# Designing a minibinder for a Hymenobacter STAS/SEC14 protein

The target is a STAS/SEC14 domain-containing protein from Hymenobacter.

Target sequence: MGRILEHPDGYAWVLYKESPRELTEFWALLTHLGQLLLRRQWRRILVDMHLIQPLSEPEKQFLVDEWYTRKIARPEHVCVAYVVARDAIARLSIHQIQAEARKQNKSDAFQTLAEAQAYLLSCPI

Starting binder: SRLRYEAQLIAQLFFMMMADAIENNGLDEEDDDGEDAAERRRRRLLSALNFADRLADALYRAMSQ

Predicted structure:
């Protein structure tokens, strides 16, 4: 089950502990996130990947079709910080994928919550 | 397995970070027909998803040494 928390520093904190059993649960989570961001006029999202399970193929397709396309109502521009294990960052750095995402100032990944929070507070949005 | 689970999470992180970049990369291309821009963005997102699936498999094989 996933949860979305409103952090006092003005960002949405996404806790996604279990894969939803049905796409309707995933849709509800993303709809809640989008509406929270619009209602609060926030554009900052923290995602804790330590608590996330791999998304199913239908869930990944759903993100493409509904979230990243903004079919689910949400702000046009969002800033995302991912909190991840150290070895995930090392493996991504080998493929230079993290550098590309960081260059576009859209999201980044961090080993600690404190670093992710600092990144979000520095985002112009 | 645990190794496959880990490889899937790493590839998922790659997908999400690429999708974040793709989502905003097309904002200055509105000179291109707006409908075509949205379809191009969707195709790029699908390409990133397909690449992430292959990356998960490649990572799993590398980690299974």
């Amino acid at each position: 089950m996933g949860r979305i928390l409103e952090h006092p520093d003005g960002y949405a904190w996404v806790l996604y502990k279990e894969s939803p059993r049905e796409l309707t649960e995933f849709w509800a989570l993303l709809t809640h996130l989008g509406q929270l961001l619009l209602r609060r006029q926030w554009r900052r999202i923290l995602v804790d990947m330590h608590l996330i399970q791999p998304l199913s193929e239908p869930e990944k397709q759903f993100l493409v079709d509904e979230w990243y396309t903004r079919k689910i109502a949400r702000p046009e521009h969002v800033c995302v910080a991912y909190v991840v294990a150290r070895d995930a960052i090392a493996r991504l750095s080998i493929h230079q994928i993290q550098a590309e995402a960081r260059k576009q100032n859209k999201s980044d990944a961090f080993q600690t919550l404190a670093e992710a929070q600092a990144y979000l507070l520095s985002c112009p949005i | 397995s645990r190794l496959r689970y880990e490889a899937q999470l790493i590839a998922q992180l790659f997908f999400m970070m690429m999708a974040d970049a793709i989502e905003n990369n097309g904002l200055d291309e509105e000179d291109d027909d707006g409908e075509d821009a949205a379809e191009r963005r969707r195709r790029r997102l699908l390409s990133a998803l397909n690449f992430a699936d292959r990356l998960a498999d490649a990572l799993y094989r590398a980690m299974s040494q």

Every structure and every verdict on binding here comes from prediction, not measurement.

## Design 1

What do Q12L and M16N do to the starting binder, our first reference? They are computed to be strongly unfavorable, with no reliable placement on the target. Binder Gln12 loses the amide that hydrogen-bonds to the target's Leu55 backbone, and polar Asn16 probably suits target Met49 and Tyr82 less well than methionine.

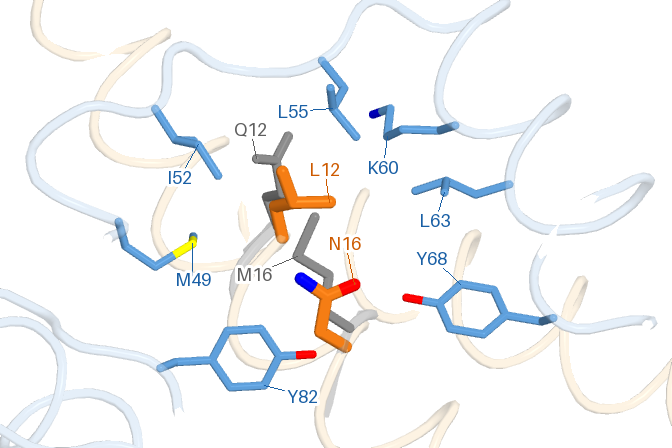
M16N and Q12L on the earlier pose, near target Met49, Leu55 and Tyr82, with old side chains gray, new ones orange and target residues blue. Each close-up shows one of several predicted models, with close polar atoms joined by dashes; the description keeps to bonds found in a majority of the models.

## Design 2

How about L9F with M16G? This pair is also computed to be very unfavorable, and its pose is uncertain. Glycine removes the side chain touching target Met49 and Tyr82, while phenylalanine may crowd leucine's place beside target Ile52, Gln53 and Pro54.

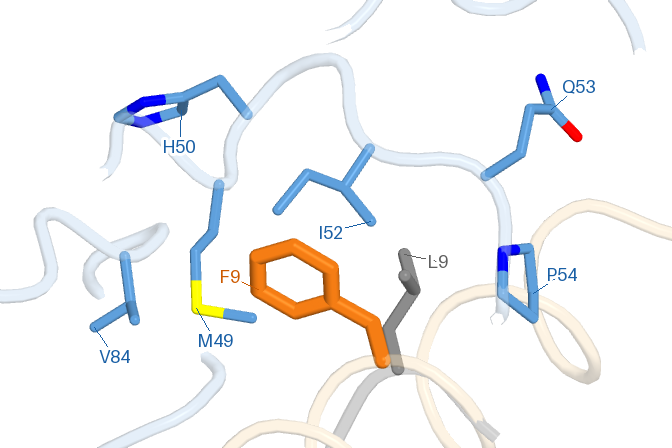
L9F beside target Ile52, Gln53 and Pro54.

## Design 3

Do N24S and M63W make a difference? They are computed to be about neutral, so the reference stays. Binder Ser24 still touches target Lys106 but lacks asparagine's hydrogen bond to His77, and position 63 trades target Arg91 for Ile89.

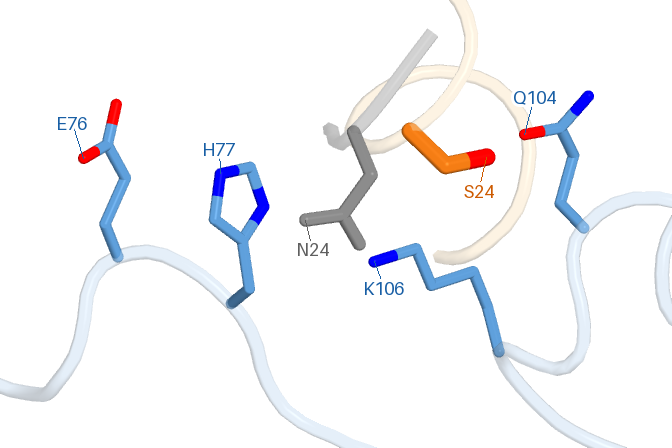
N24S near target His77 and Lys106.

## Design 4

What follows from E23F and A52S? The result is computed to be favorable and becomes the reference. Binder position 23 exchanges a salt bridge with target Arg74 for a ring lying against Tyr68, Arg70, Arg74 and Glu76, and binder Asp20 gains a hydrogen bond to target Tyr68. Binder position 52 has no steady contact before or after, though its contribution cannot be excluded.

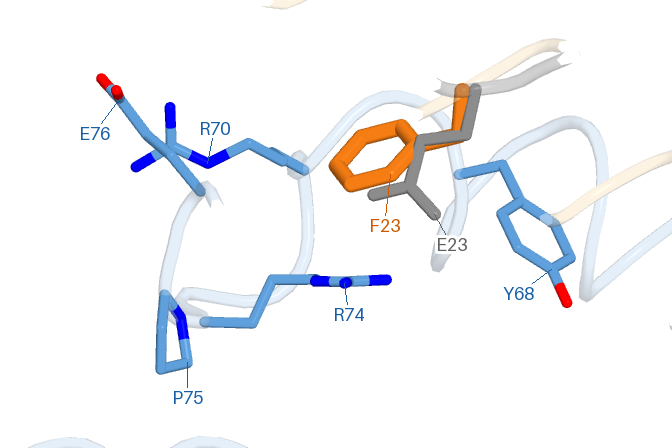
E23F among target Tyr68, Arg70, Arg74 and Glu76.

## Design 5

What if two aromatics become charged, through Y5K and F15E? The change is computed to be sharply unfavorable, leaving no dependable pose. In the reference, binder Tyr5 lies along target Gln53 and Pro54 and hydrogen-bonds to the Ile52 backbone. Binder Phe15 meets target Val64, a nonpolar neighbor that probably suits glutamate poorly.

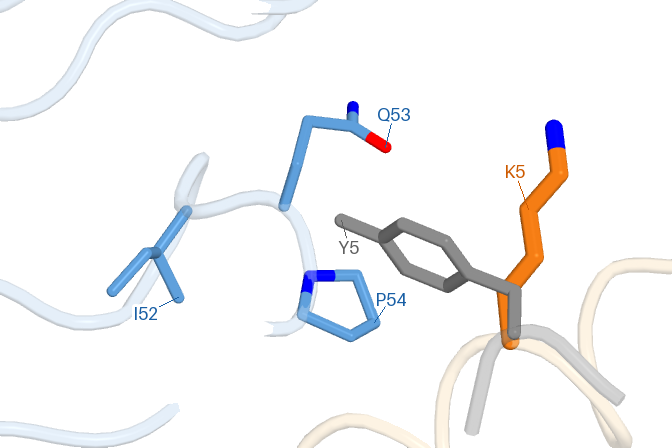
Y5K beside target Ile52, Gln53 and Pro54.

## Design 6

Where do F23A and L49K lead? Computed to be favorable, they give us a new reference. Binder Ala23 keeps only target Tyr68 among the ring's partners. On the second helix, Lys49 retains leucine's contact with target Lys60, adds Gln61 and forms a salt bridge with Glu57. Either substitution could account for the gain.

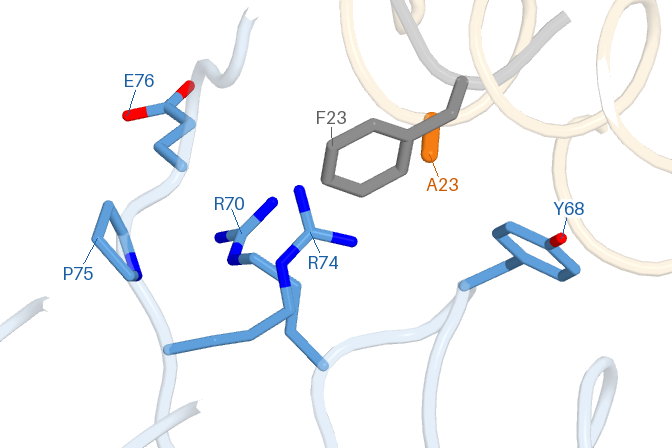
F23A near target Tyr68, Arg74 and Glu76.

## Design 7

What would you expect from M17R with A23F? The design is computed to be highly unfavorable and cannot be placed reliably. Binder Met17 sits among target Tyr82, Ile97, Ala101 and Asp108, where arginine's charge may be hard to bury. Since an earlier reference carries Phe23, suspicion falls mainly on arginine.

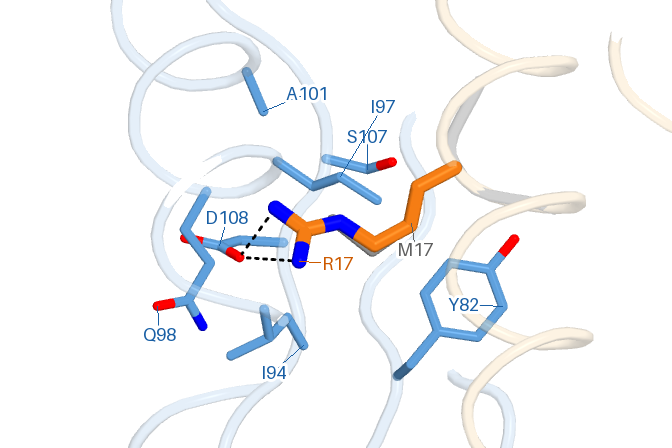
M17R among target Tyr82, Ile97, Ala101 and Asp108.

## Design 8

And Q8V, M17W and D20S together? These too are computed to be strongly unfavorable, with an unresolved pose. Tryptophan may overfill methionine's site, while serine may fall short of aspartate's hydrogen-bond partners, target Tyr82 and Ser107. Valine also replaces a glutamine touching target Pro54, so no single cause emerges.

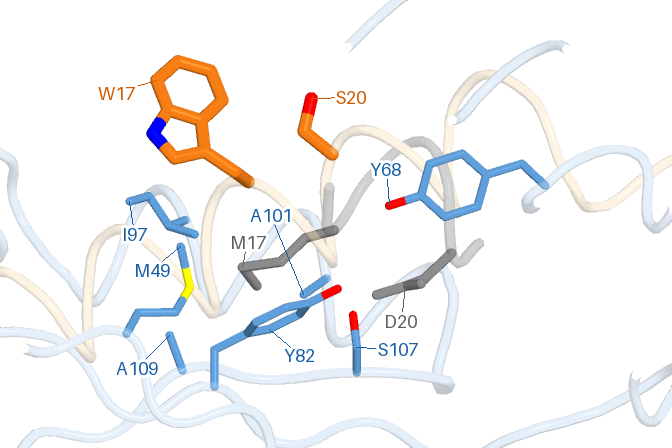
M17W and D20S on the earlier pose, near target Tyr82, Ile97 and Ser107.

## Design 9

How does A23F fare alongside L3A? The pair is computed to be unfavorable. Binder Phe23 regains target Arg70, Arg74 and Glu76, but binder Phe15, Asp20 and Asn24 lose contacts with target Tyr68, Val80 and His77, respectively. As binder position 3 has no steady partner, the ring plausibly costs its neighbors more than it adds.

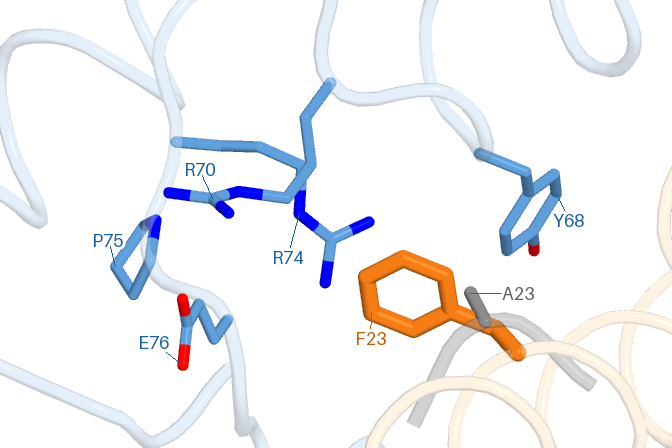
A23F among target Tyr68, Arg70, Arg74 and Glu76.

## Design 10

What comes of Y5V and A19W? They are computed to be unfavorable by a wide margin. Binder Trp19 reaches beyond alanine's partner, target Tyr68, to Lys60, Leu63 and Val64, but binder Phe15 loses target Val64 and Tyr68, suggesting competition for space. Binder Val5 keeps target Pro54 without tyrosine's hydrogen bond.

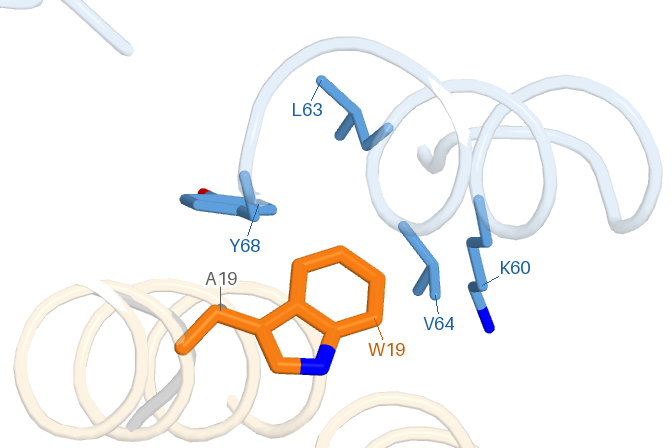
A19W against target Lys60, Leu63, Val64 and Tyr68.

## Design 11

Which way do Y5R, D32E and D53N move the prediction? The trio is computed to be favorable and is carried forward. Binder Asp53 pairs with target Lys60 but sits near the negative Glu57; neutral asparagine hydrogen-bonds to both, probably relieving repulsion. Binder Arg5 keeps target Pro54 while losing the bond to Ile52, and binder loop position 32 still has no steady partner. No substitution is tested alone.

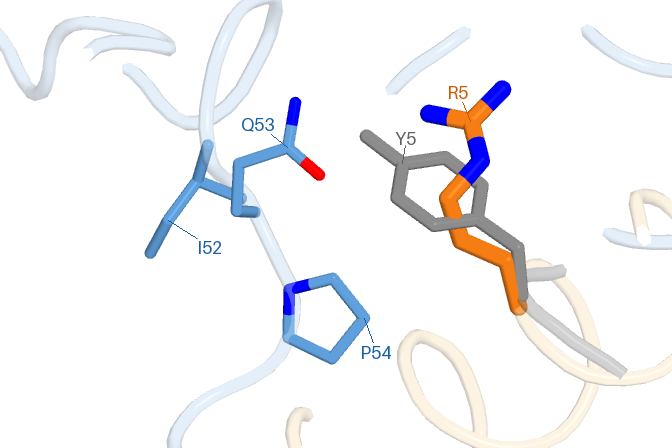
Y5R beside target Ile52, Gln53 and Pro54.

## Design 12

Do F14Y and L27F shift anything? Their effect is computed to be roughly neutral, and neither is kept. Binder Tyr14 rests on target Ile97 just as phenylalanine does, and Phe27, in the binder's loop, only grazes target Glu76.

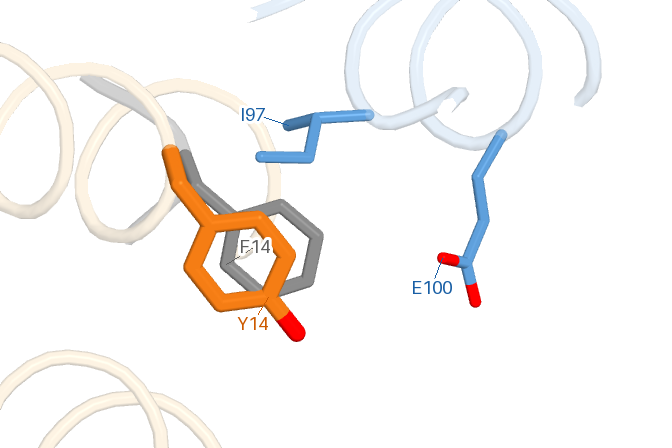
F14Y near target Ile97 and Glu100.

## Design 13

What about M16F, N25G and K49M? The design is computed to be about level with the reference, which stays. Binder Phe16 keeps target Met49 and Tyr82 and adds Ile52, Leu55 and Leu63, so this site appears to accept a larger hydrophobe. Binder position 49 loses its salt bridge to target Glu57, and position 25 its faint touch on target Gln104. Gains and losses may cancel.

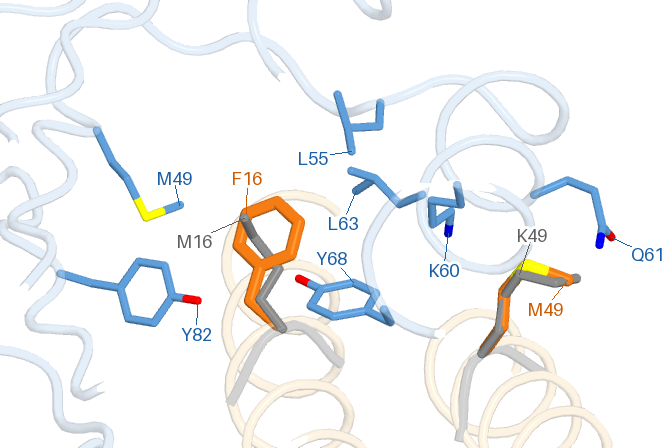
M16F and K49M with target Met49, Leu55, Lys60, Gln61 and Tyr82.

## Design 14

How do F15D, A19Y and N24Y perform? They are computed to be very unfavorable, and no trustworthy pose results. Aspartate puts charge where binder Phe15 covers target Lys60, Val64 and Tyr68. Binder Tyr19 may crowd that patch, while Tyr24 removes the amide bonded to the target's Val78 backbone.

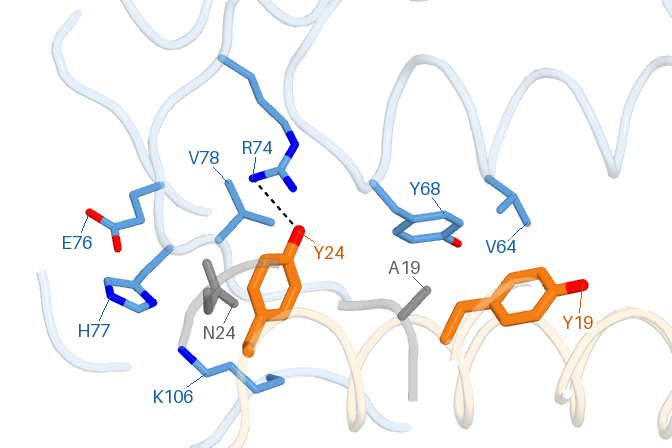
N24Y and A19Y near target Tyr68, His77, Val78 and Lys106.

## Design 15

What happens with A23D, N24T and L27H? This combination is computed to be unfavorable. Binder Asp23 gains a salt bridge with target Arg74, but Thr24 only touches target Gln104 and Lys106, without asparagine's hydrogen bonds to His77 and Val78. That loss may outweigh the new pairing. Binder position 27 remains unengaged.

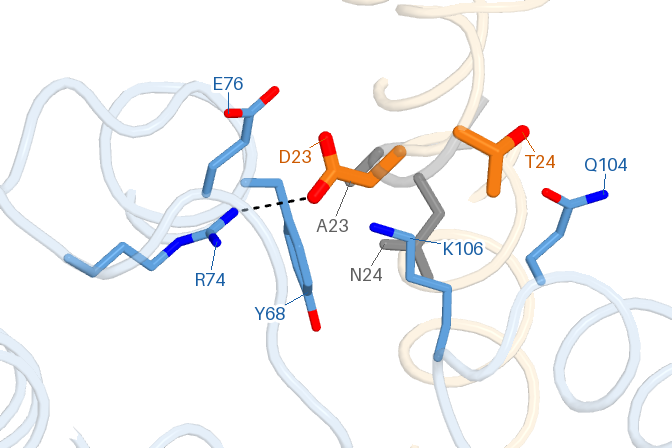
N24T and A23D, with the old binder laid onto the new pose, near target Arg74, Gln104 and Lys106.

## Design 16

What is your guess for Q8L with A19F? The outcome is computed to be strongly unfavorable. Binder position 8 keeps target Pro54. Binder Phe19 contacts target Leu63, Val64, Trp67 and Tyr68, yet binder Phe15 loses Tyr68 and binder Lys49 its hydrogen bond to target Gln61. Again, bulk at 19 seems to disturb existing contacts.

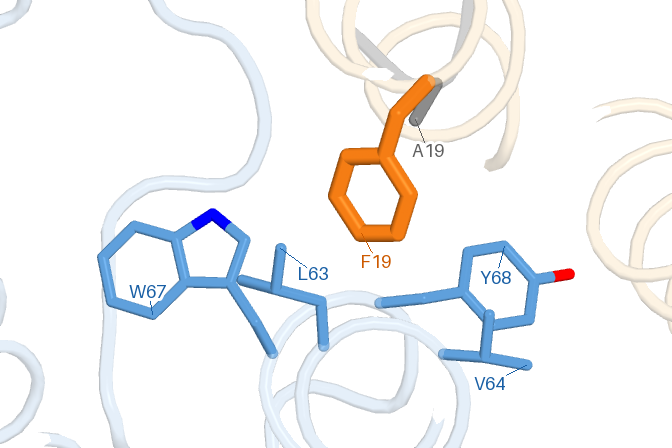
A19F against target Leu63, Val64, Trp67 and Tyr68.

## Design 17

Where do F15P, L46R and N53D take us? Together they are computed to be highly unfavorable, with the binding pose in doubt. Proline removes an interface ring and may kink the first helix. Arginine replaces a leucine touching target Val64, and aspartate probably restores repulsion with target Glu57.

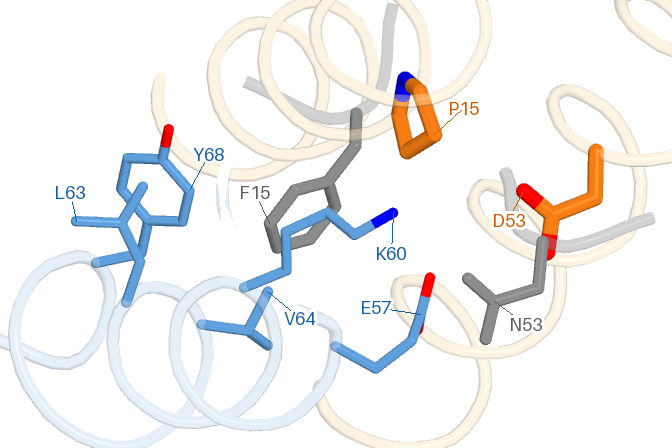
F15P and N53D near target Glu57, Lys60, Val64 and Tyr68.

## Design 18

What do R5H, R42M and L45V bring? The set is computed to be sharply unfavorable and yields no reliable pose. Valine is shorter and less suited to helices than binder Leu45, which reaches target Val64 and Tyr68. Binder Arg5 touches target Pro54 and binder Arg42 has no steady partner, but these contacts do not settle the cause.

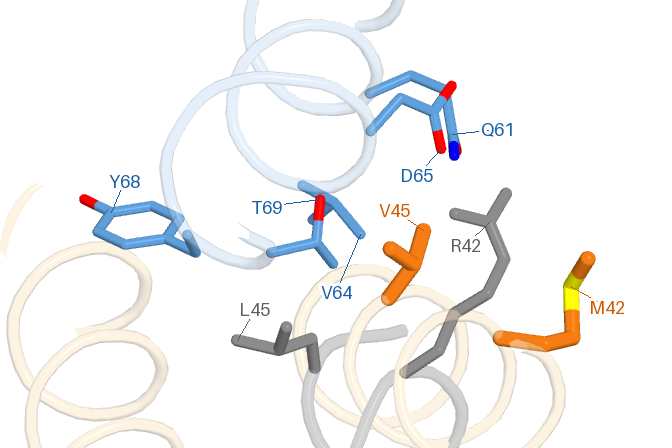
L45V and R42M on the earlier pose, near target Val64, Asp65 and Tyr68.

## What does this target want?

Design 11 is the best overall, computed to be far more favorable than the start. It carries Y5R, E23A, D32E, L49K, A52S and D53N.

Final binder: SRLRREAQLIAQLFFMMMADAIANNGLDEEDEDGEDAAERRRRRLLSAKNFSNRLADALYRAMSQ

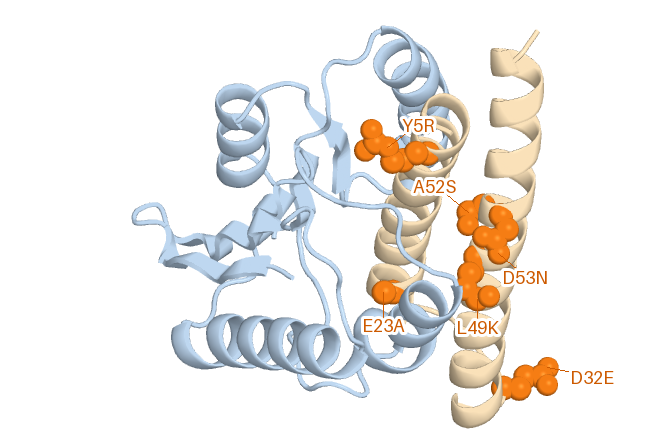
The final complex, with the target pale blue, the binder pale orange and side chains that differ from the start as orange spheres.

The predictions favor a hydrophobic face on the binder's first helix: Phe15 against target Val64 and Tyr68, methionine or phenylalanine at 16, and flexible Met17 beside target Tyr82. Binder Leu13 and an aromatic at 14 extend that face, while Leu45 and Leu46 cover target Val64 from the second helix.

Around this core, they favor keeping the hydrogen bonds of binder Gln12, Asp20 and Asn24, and facing target Glu57 with binder Lys49 and neutral Asn53. Alanine suits binder positions 19 and 23, beside target Tyr68.

They disfavor charge or proline at binder position 15, tiny or polar residues at 16, arginine or tryptophan at 17, and aromatics at 19, even when these add contacts. Because the substitutions come in groups, each preference remains an inference.